# A nanobody against a Sipha flava Ubl protease domain

An arginine on a target loop meets both CDR1 and CDR2 of the starting nanobody, while a nearby helix rests against the framework and CDR3. The target is a ubiquitin-like protease family profile domain-containing protein from Sipha flava. Structures here are modeled, so read every effect on binding as a prediction.

Target: MSFLPNRPLTSEDIINNVVKLKIRHFRGVFSRDSLPKKPLKIECAILNLDSFYGNGTHWVCYYRFKNKVIYFDSFGNLPPPIEVQKYFKGNNIIYNCSNFQKYNFYNCGHLCLEFLQRMNQ

Starting nanobody: QVQLVESGGGLVQPGRSLRLSCAASGYSVDDYANAWYRQAPGKQRELVASIGSSGSTRYADSVKGRFTISRDNGKNTVYLQMNSLKPEDTAVYYCNVPGSNYWGQGTQVTVSS

Structure prediction before any mutation:
Amino acid sequence: MSFLPNRPLTSEDIINNVVKLKIRHFRGVFSRDSLPKKPLKIECAILNLDSFYGNGTHWVCYYRFKNKVIYFDSFGNLPPPIEVQKYFKGNNIIYNCSNFQKYNFYNCGHLCLEFLQRMNQ
Amino acid sequence: QVQLVESGGGLVQPGRSLRLSCAASGYSVDDYANAWYRQAPGKQRELVASIGSSGSTRYADSVKGRFTISRDNGKNTVYLQMNSLKPEDTAVYYCNVPGSNYWGQGTQVTVSS
């Protein structure tokens, strides 16, 4: 991911890099309270948690394959927000316990793109 | 098979408006994100606007306030309304499903006197 900017990613950066990295099944960039009406069998998205945290941009993501959902937050050991839990009601949601982000805090979007790229492999 | 067909381009004077259409087949336009890109001669293709499955929209700074992306799920079509056109908006405009290899053929927009 050496071609990503050394700054917090914007939504435009995310879309451009979803295209460049060929991240399939991408439904969009959403806020935690603006998820689609219902899930597809295979889908992924990148979510902005600003409305949850109240003071900045934090990017998280998920990847769904049938009845299994993997939720990724680079801070680690944080369960999905309630909106994501409701959206995937009836699915098993797995989320990472390990911390991947340094305290400088701008690379959460970079890590989400890397995660989704790995899930497409 | 997914197909994306752009239309609505043309030659217009600065300050005028155009509406581009991207007719989609082989998928529903509300299933995945949709985007408009443009490419001027000698330049890299750049993101203009995107719309996610939930209807959330994003715009490049150079077009914010002038362009509007939208869709009509009944017609399975994505639109780009382009107002207050400037010569620097001259480009081939492409619609795309981000992350996929699905691109339209492009539609030429030329803004000049």
């Amino acid at each position: 991911m050496s071609f990503l900017p050394n700054r917090p990613l914007t939504s435009e950066d995310i879309i451009n890099n979803v295209v460049k990295l060929k991240i399939r099944h991408f439904r969009g960039v959403f806020s935690r309270d603006s998820l689609p009406k219902k899930p597809l069998k295979i889908e992924c998205a990148i979510l902005n948690l600003d409305s949850f945290y109240g003071n900045g941009t934090h990017w998280v993501c998920y990847y769904r394959f049938k009845n299994k959902v993997i939720y990724f937050d680079s801070f680690g050991n944080l369960p999905p927000p309630i909106e994501v839990q409701k959206y995937f009601k009836g699915n098993n949601i797995i989320y990472n316990c390990s911390n991947f982000q340094k305290y400088n805090f701008y690379n959460c979007g970079h890590l989400c793109l890397e995660f989704l790229q790995r899930m497409n492999q | 098979q997914v197909q994306l067909v752009e239309s609505g381009g043309g030659l217009v004077q600065p300050g005028r408006s155009l509406r581009l259409s991207c007719a989609a087949s082989g998928y529903s336009v509300d299933d995945y994100a949709n985007a408009w890109y443009r490419q001027a001669p000698g330049k890299q293709r750049e993101l203009v606007a995107s719309i996610g499955s939930s209807g959330s929209t994003r715009y490049a700074d150079s077009v914010k306030g002038r362009f509007t992306i939208s869709r009509d799920n009944g017609k399975n079509t994505v639109y780009l309304q382009m107002n207050s056109l400037k010569p620097e908006d001259t480009a081939v405009y492409y619609c795309n499903v981000p992350g996929s290899n699905y691109w339209g053929q492009g539609t030429q927009v030329t803004v000049s006197s």

Numbering is sequential along each chain, with no antibody scheme. Residues belong to the binder unless marked as the target's.

## Around the arginine loop

Round 1 pairs D30->R in CDR1 with S53->N in CDR2, and predicted binding is far weaker than the starting design's. Originally, D30 grazes target R27 and S53 hydrogen-bonds to it. A second arginine might repel R27, but the variant has no reliable pose to check.

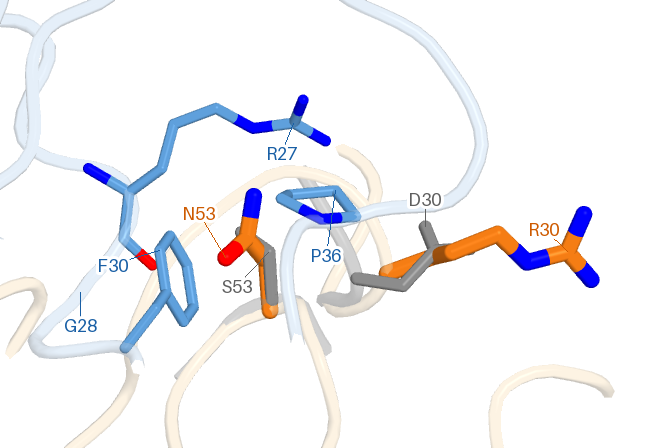
S53->N and D30->R on the earlier pose near target R27 and F30, with old side chains gray, new ones orange and target residues blue. In every panel, a dashed line is a polar contact in that particular model; the description keeps to bonds found in a majority of the models.

Round 2 combines Y32->L, S54->M and G99->Q, one per CDR. Modeled binding is far worse than that of the best design so far. Y32 normally lies against target H25, F26 and L40, S54 against target F30 and P36, and G99 skims the helix and loop. The new contacts are uncertain.

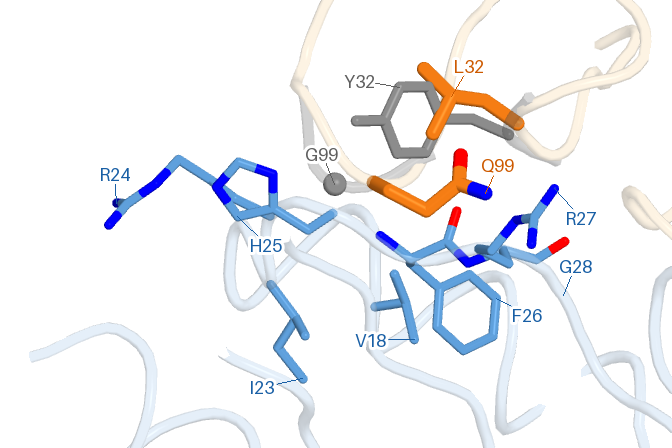
G99->Q and Y32->L on the earlier pose near target R24, H25 and F26.

With S50->A, R58->F and G99->E in round 3, predicted affinity falls sharply. In CDR2, S50 touches target I15, and R58 makes a hydrogen bond to target S11 that phenylalanine cannot. Without a trustworthy pose, the cause stays open.

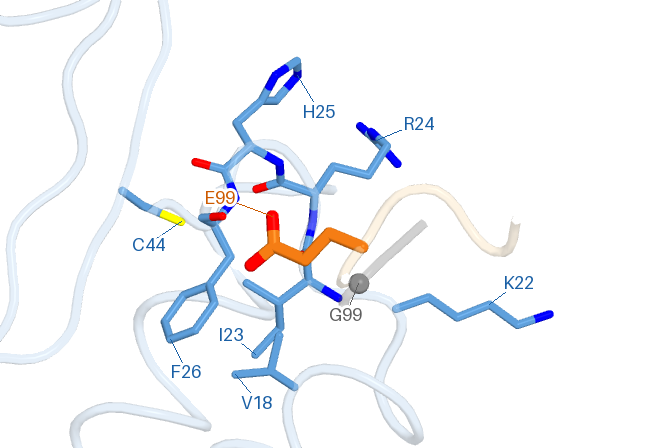
G99->E on the earlier pose near target K22, R24 and F26.

Round 4 tries Y32->W alone, and computed binding goes down steeply. No dependable pose emerges, but the larger ring may not fit tyrosine's place against target H25, F26 and L40.

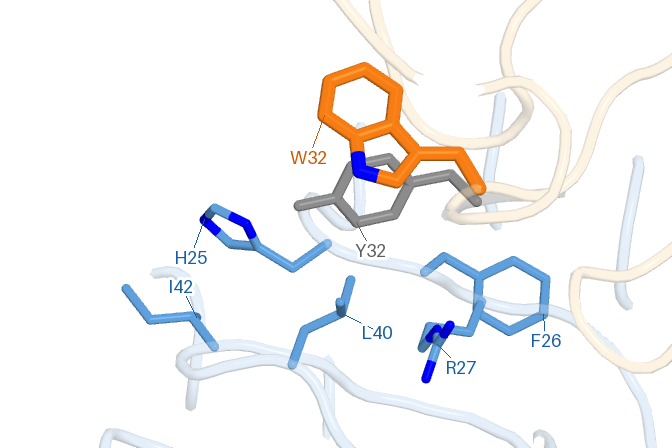
Y32->W on the earlier pose near target H25, F26 and L40.

## CDR3 and the neighboring loops

Round 5 makes N101->D in CDR3, and the prediction is improved binding. The asparagine has no stable partner, whereas aspartate forms a salt bridge with target K22, the likely source of the gain. R58 also replaces S50 against target I15. The edit carries forward.

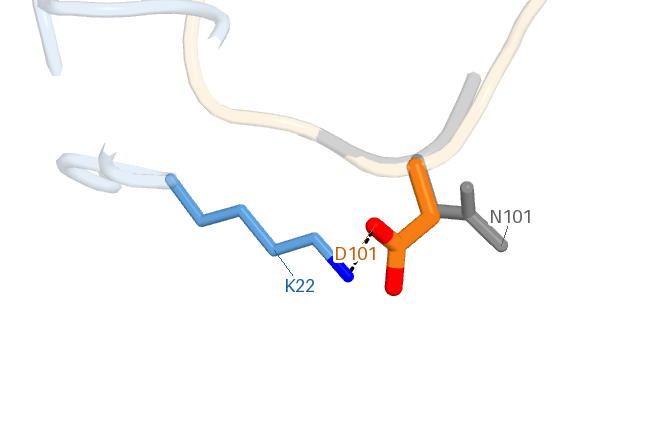
N101->D beside target K22.

In round 6, D31->Q, Y32->M and P98->S give far weaker predicted binding than the best design so far. The old CDR1 pair covers target L40, and P98 in CDR3 covers target I15 and V19. Losing both rings may cost nonpolar contact, though the pose is unresolved.

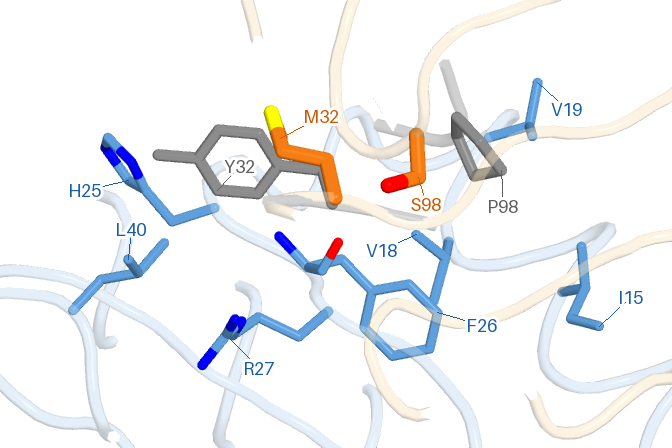
P98->S and Y32->M on the earlier pose near target I15, V19 and F26.

After D31->R and D101->E in round 7, modeled binding is much worse. R31 retains the contacts with target R27 and L40 but brings positive charge near R27. The longer E101 loses the salt bridge to target K22, and R58 loses its bond to target S11. Either edit could be responsible.

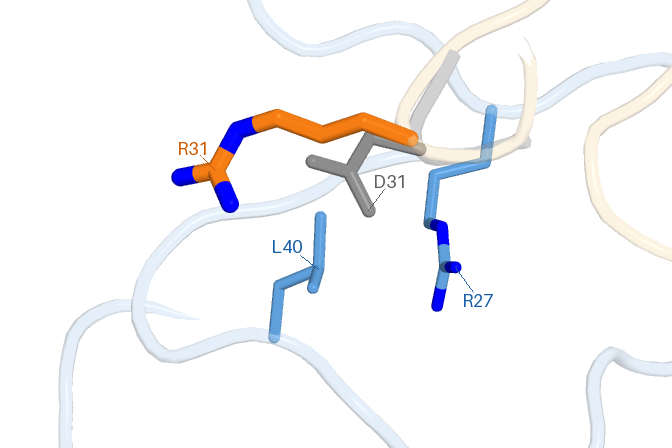
D31->R beside target R27 and L40.

With G52->N and P98->V in round 8, predicted affinity rises. In CDR2, glycine hardly reaches the target, while N52 lies against target G28 and F30 and hydrogen-bonds to the target V29 backbone, a bond S56 gives up. Branched V98 keeps target I15 and V19 and adds V18 and F26, plausibly filling this hydrophobic patch better. Both edits are kept, with their separate shares unknown.

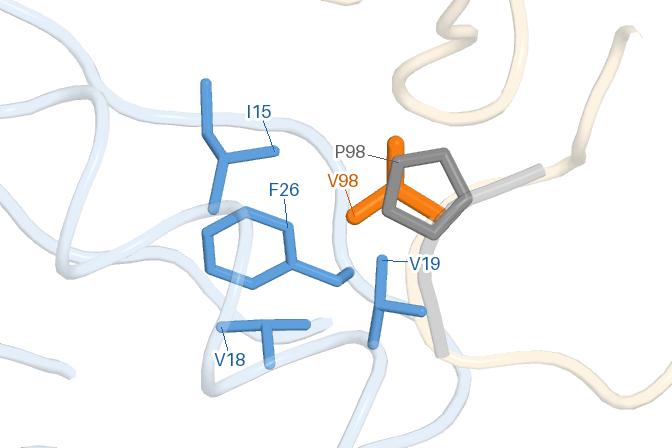
P98->V among target I15, V18, V19 and F26.

Round 9 brings G99->E and S100->G to CDR3, and computed binding drops a long way. G99 only brushes the target around K22 to R24, and S100 has no lasting contact. Crowding or altered loop shape is possible, but no convincing pose is available.

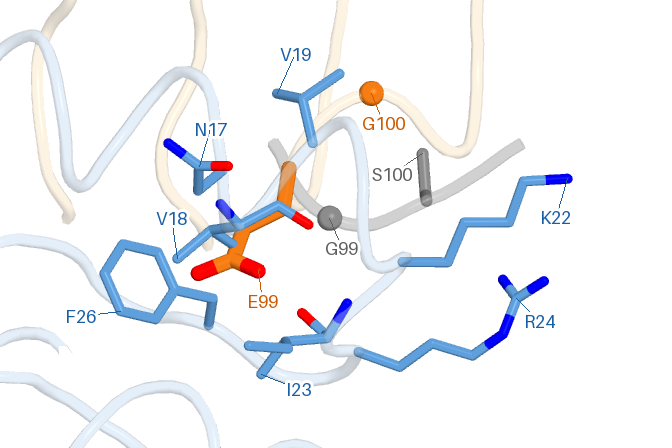
G99->E and S100->G on the earlier pose near target K22, I23 and R24.

## CDR2 and position 99

Round 10 combines N34->Q in CDR1 with S53->A and S54->A, and binding is predicted to improve. Position 34 has no steady target contact either way. A53 keeps its backbone bond and packing with target R27 but loses the hydroxyl's bonds. A54 trades bonds to the target S34 and L35 backbone for contact with target P36, and still touches target F30. Small nonpolar groups may suit this surface, though no edit is isolated. All three carry forward.

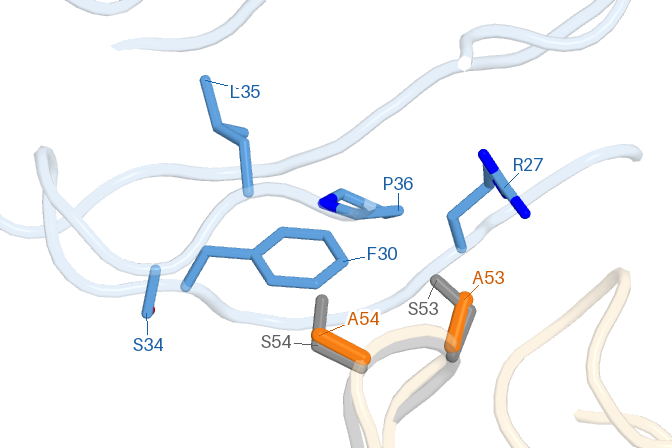
S54->A and S53->A near target R27, F30 and P36.

In round 11, A53->G, R58->Y and G99->S are far weaker in prediction than the best design so far. G53 keeps the backbone bond to target R27 but has no methyl to rest on it. Y58 shifts from target S11 and V29 to E12 and I15, and S99 presses on target R24 and F26. These contacts do not single out a cause.

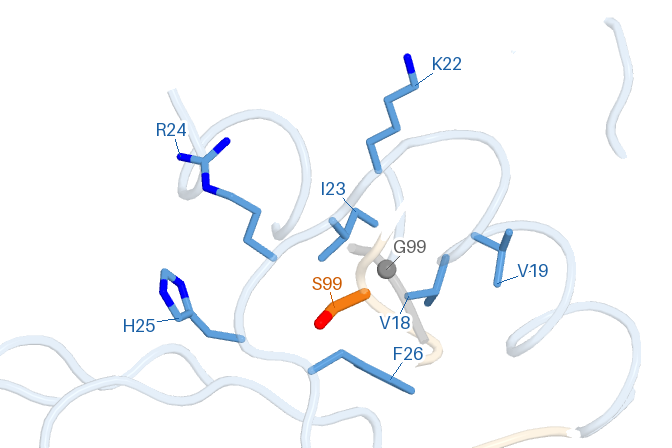
G99->S near target R24 and F26.

After G99->Q alone in round 12, modeled binding is worse. Glutamine reaches target R24 and hydrogen-bonds to the target H25 backbone, but framework Y37 loses target V19. The added side chain may nudge the binder away from the helix.

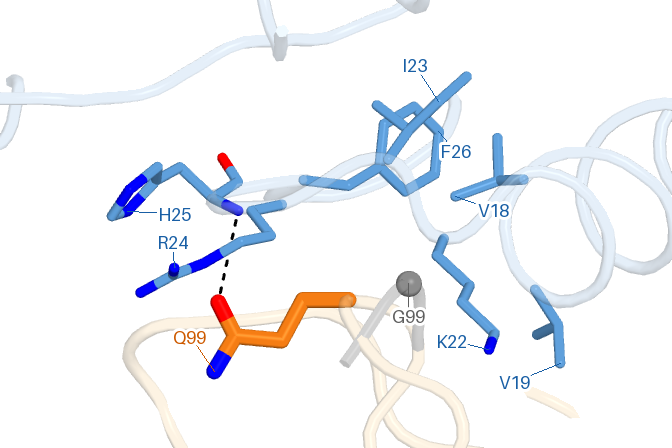
G99->Q near target V19, R24 and H25.

With A53->E and R58->W in round 13, expected affinity falls steeply. Glutamate might seem a natural partner for target R27, where A53 sits, while tryptophan puts a bulky ring where R58 bonds to target S11 and V29. The pose is too uncertain to separate their effects.

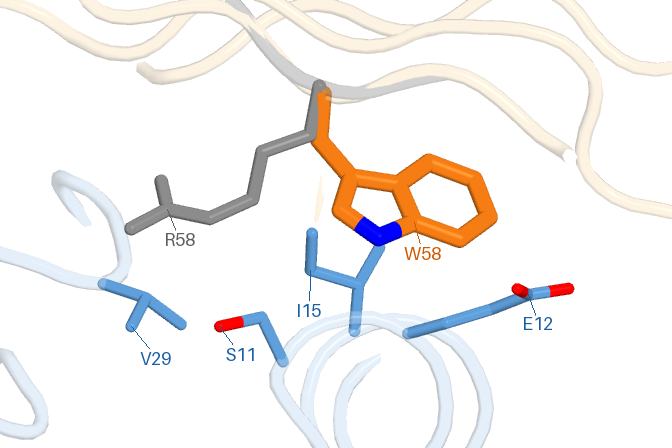
R58->W on the earlier pose near target S11, E12 and V29.

## CDR1 and the edges of the site

Round 14 makes D31->S, A33->E and A53->S, and computed binding goes down. S31 gives up target L40, and D30 loses a backbone bond to target R27. S53 regains a bond to that residue's backbone. E33 keeps alanine's backbone bond to target F26 and adds contacts including target I15, G28 and V29. Burying a charge there may cost more than those contacts return.

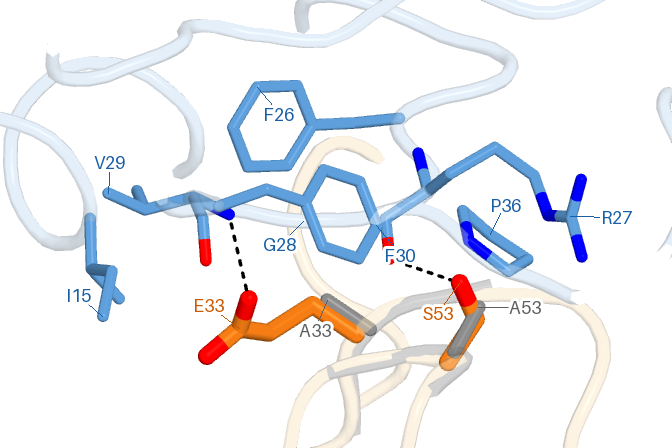
A33->E and A53->S near target I15, F26 and R27.

Round 15 tries Y32->A, A54->I and Y102->L, and predicted binding weakens. A32 loses the ring's packing on target H25, F26 and L40, a plausible cause. I54 adds target S34 to alanine's contacts, and position 102 in CDR3 still has no steady partner.

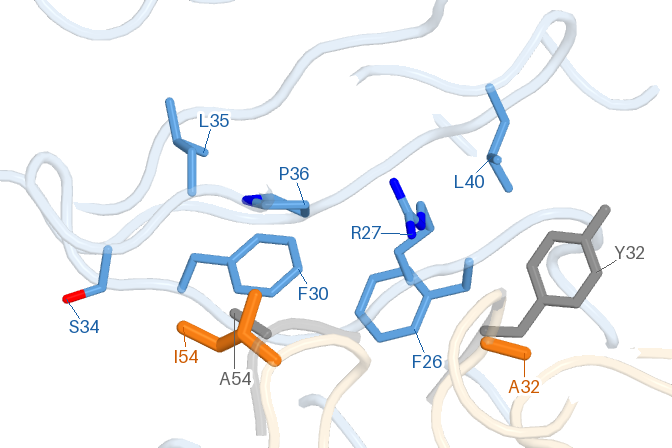
A54->I and Y32->A near target F26, F30, P36 and L40.

In round 16, G99->N is predicted to bind more weakly than the best design so far. Asparagine settles against target R24, and Y37 again loses target V19. As with glutamine, this suggests little room for a side chain.

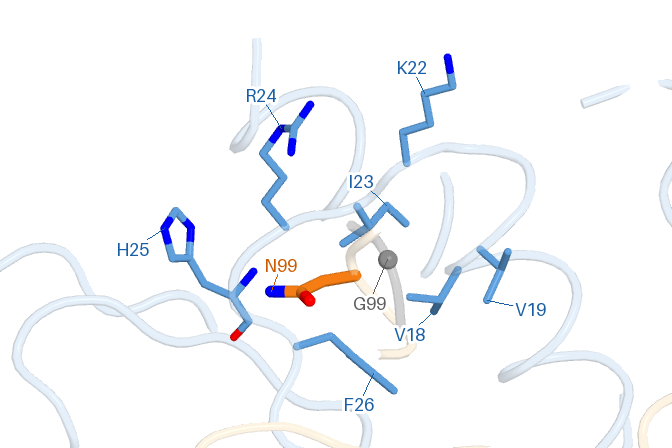
G99->N near target V19 and R24.

After R58->Y and D101->N in round 17, modeled binding is on par with the best design so far, which stays in place. Y58 exchanges target S11 and V29 for a hydrogen bond to target E12 and packing on E12 and I15. N101 holds target K22 by a hydrogen bond instead of a salt bridge. The edits may each be neutral or may offset one another.

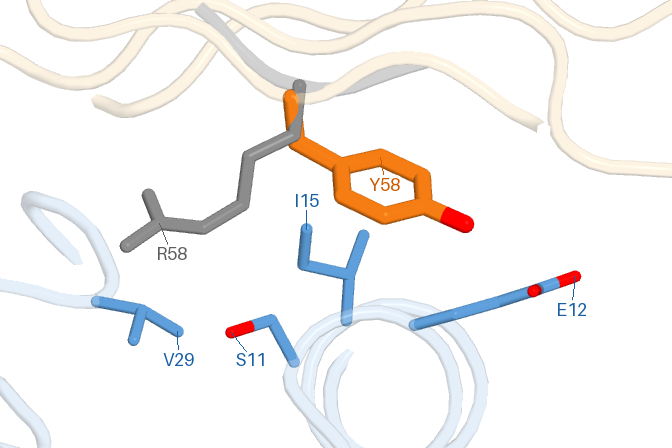
R58->Y near target S11, E12, I15 and V29.

With S50->I, A53->Y and Y102->D in round 18, predicted affinity falls sharply. S50 only grazes target I15, A53 sits against target R27, and Y102 has no regular contact. Two larger CDR2 side chains may crowd the interface, but no reliable pose confirms it.

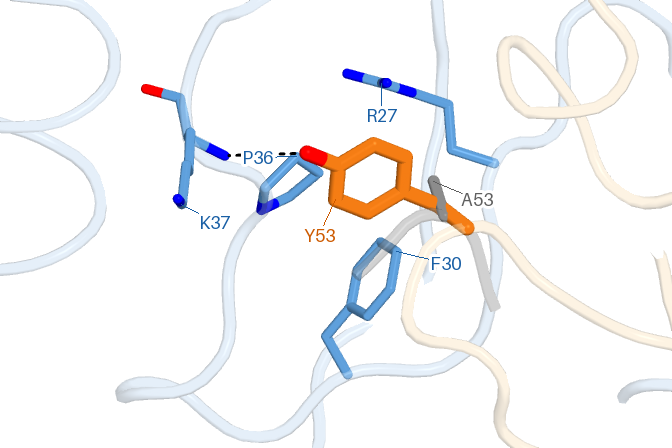
A53->Y on the earlier pose near target R27, F30 and P36.

## The whole interface

The best design overall comes from round 10 and carries N34->Q, G52->N, S53->A, S54->A, P98->V and N101->D. Its modeled interface is confident, and it is predicted to bind far better than the start.

Final nanobody: QVQLVESGGGLVQPGRSLRLSCAASGYSVDDYAQAWYRQAPGKQRELVASINAAGSTRYADSVKGRFTISRDNGKNTVYLQMNSLKPEDTAVYYCNVVGSDYWGQGTQVTVSS

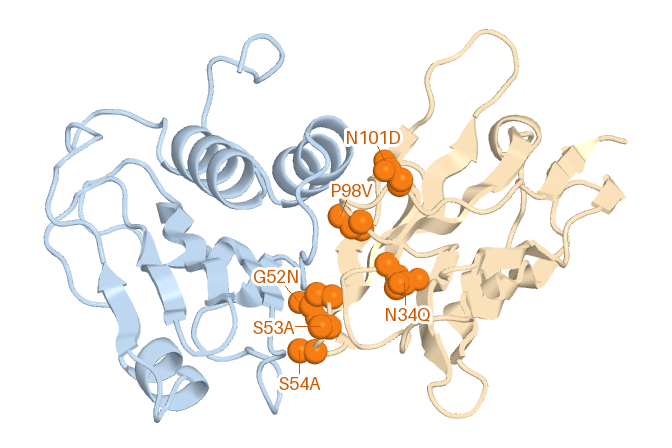
The final complex, with the target pale blue, the binder pale orange and changed side chains as orange spheres.

The predictions favor backbone hydrogen bonds from D30, D31, A33 and A53 to target F26 and R27, with tyrosine at 32 covering target H25, F26 and L40. On the helix, they favor valine at 98 in the hydrophobic patch, supported by the untested framework residues Y37, L47 and W103. Aspartate at 101 suits target K22.

In CDR2, the favored combination is asparagine at 52, bonding to the target V29 backbone, and alanines at 53 and 54. Position 58 carries arginine toward target S11, and tyrosine is tolerated there alongside N101.

The clearest things to avoid are replacing G99 and putting tryptophan at 32. Positive charge at 30 or 31, glutamate at 33 and larger residues at 53 also look unfavorable, though these appear only in combined edits.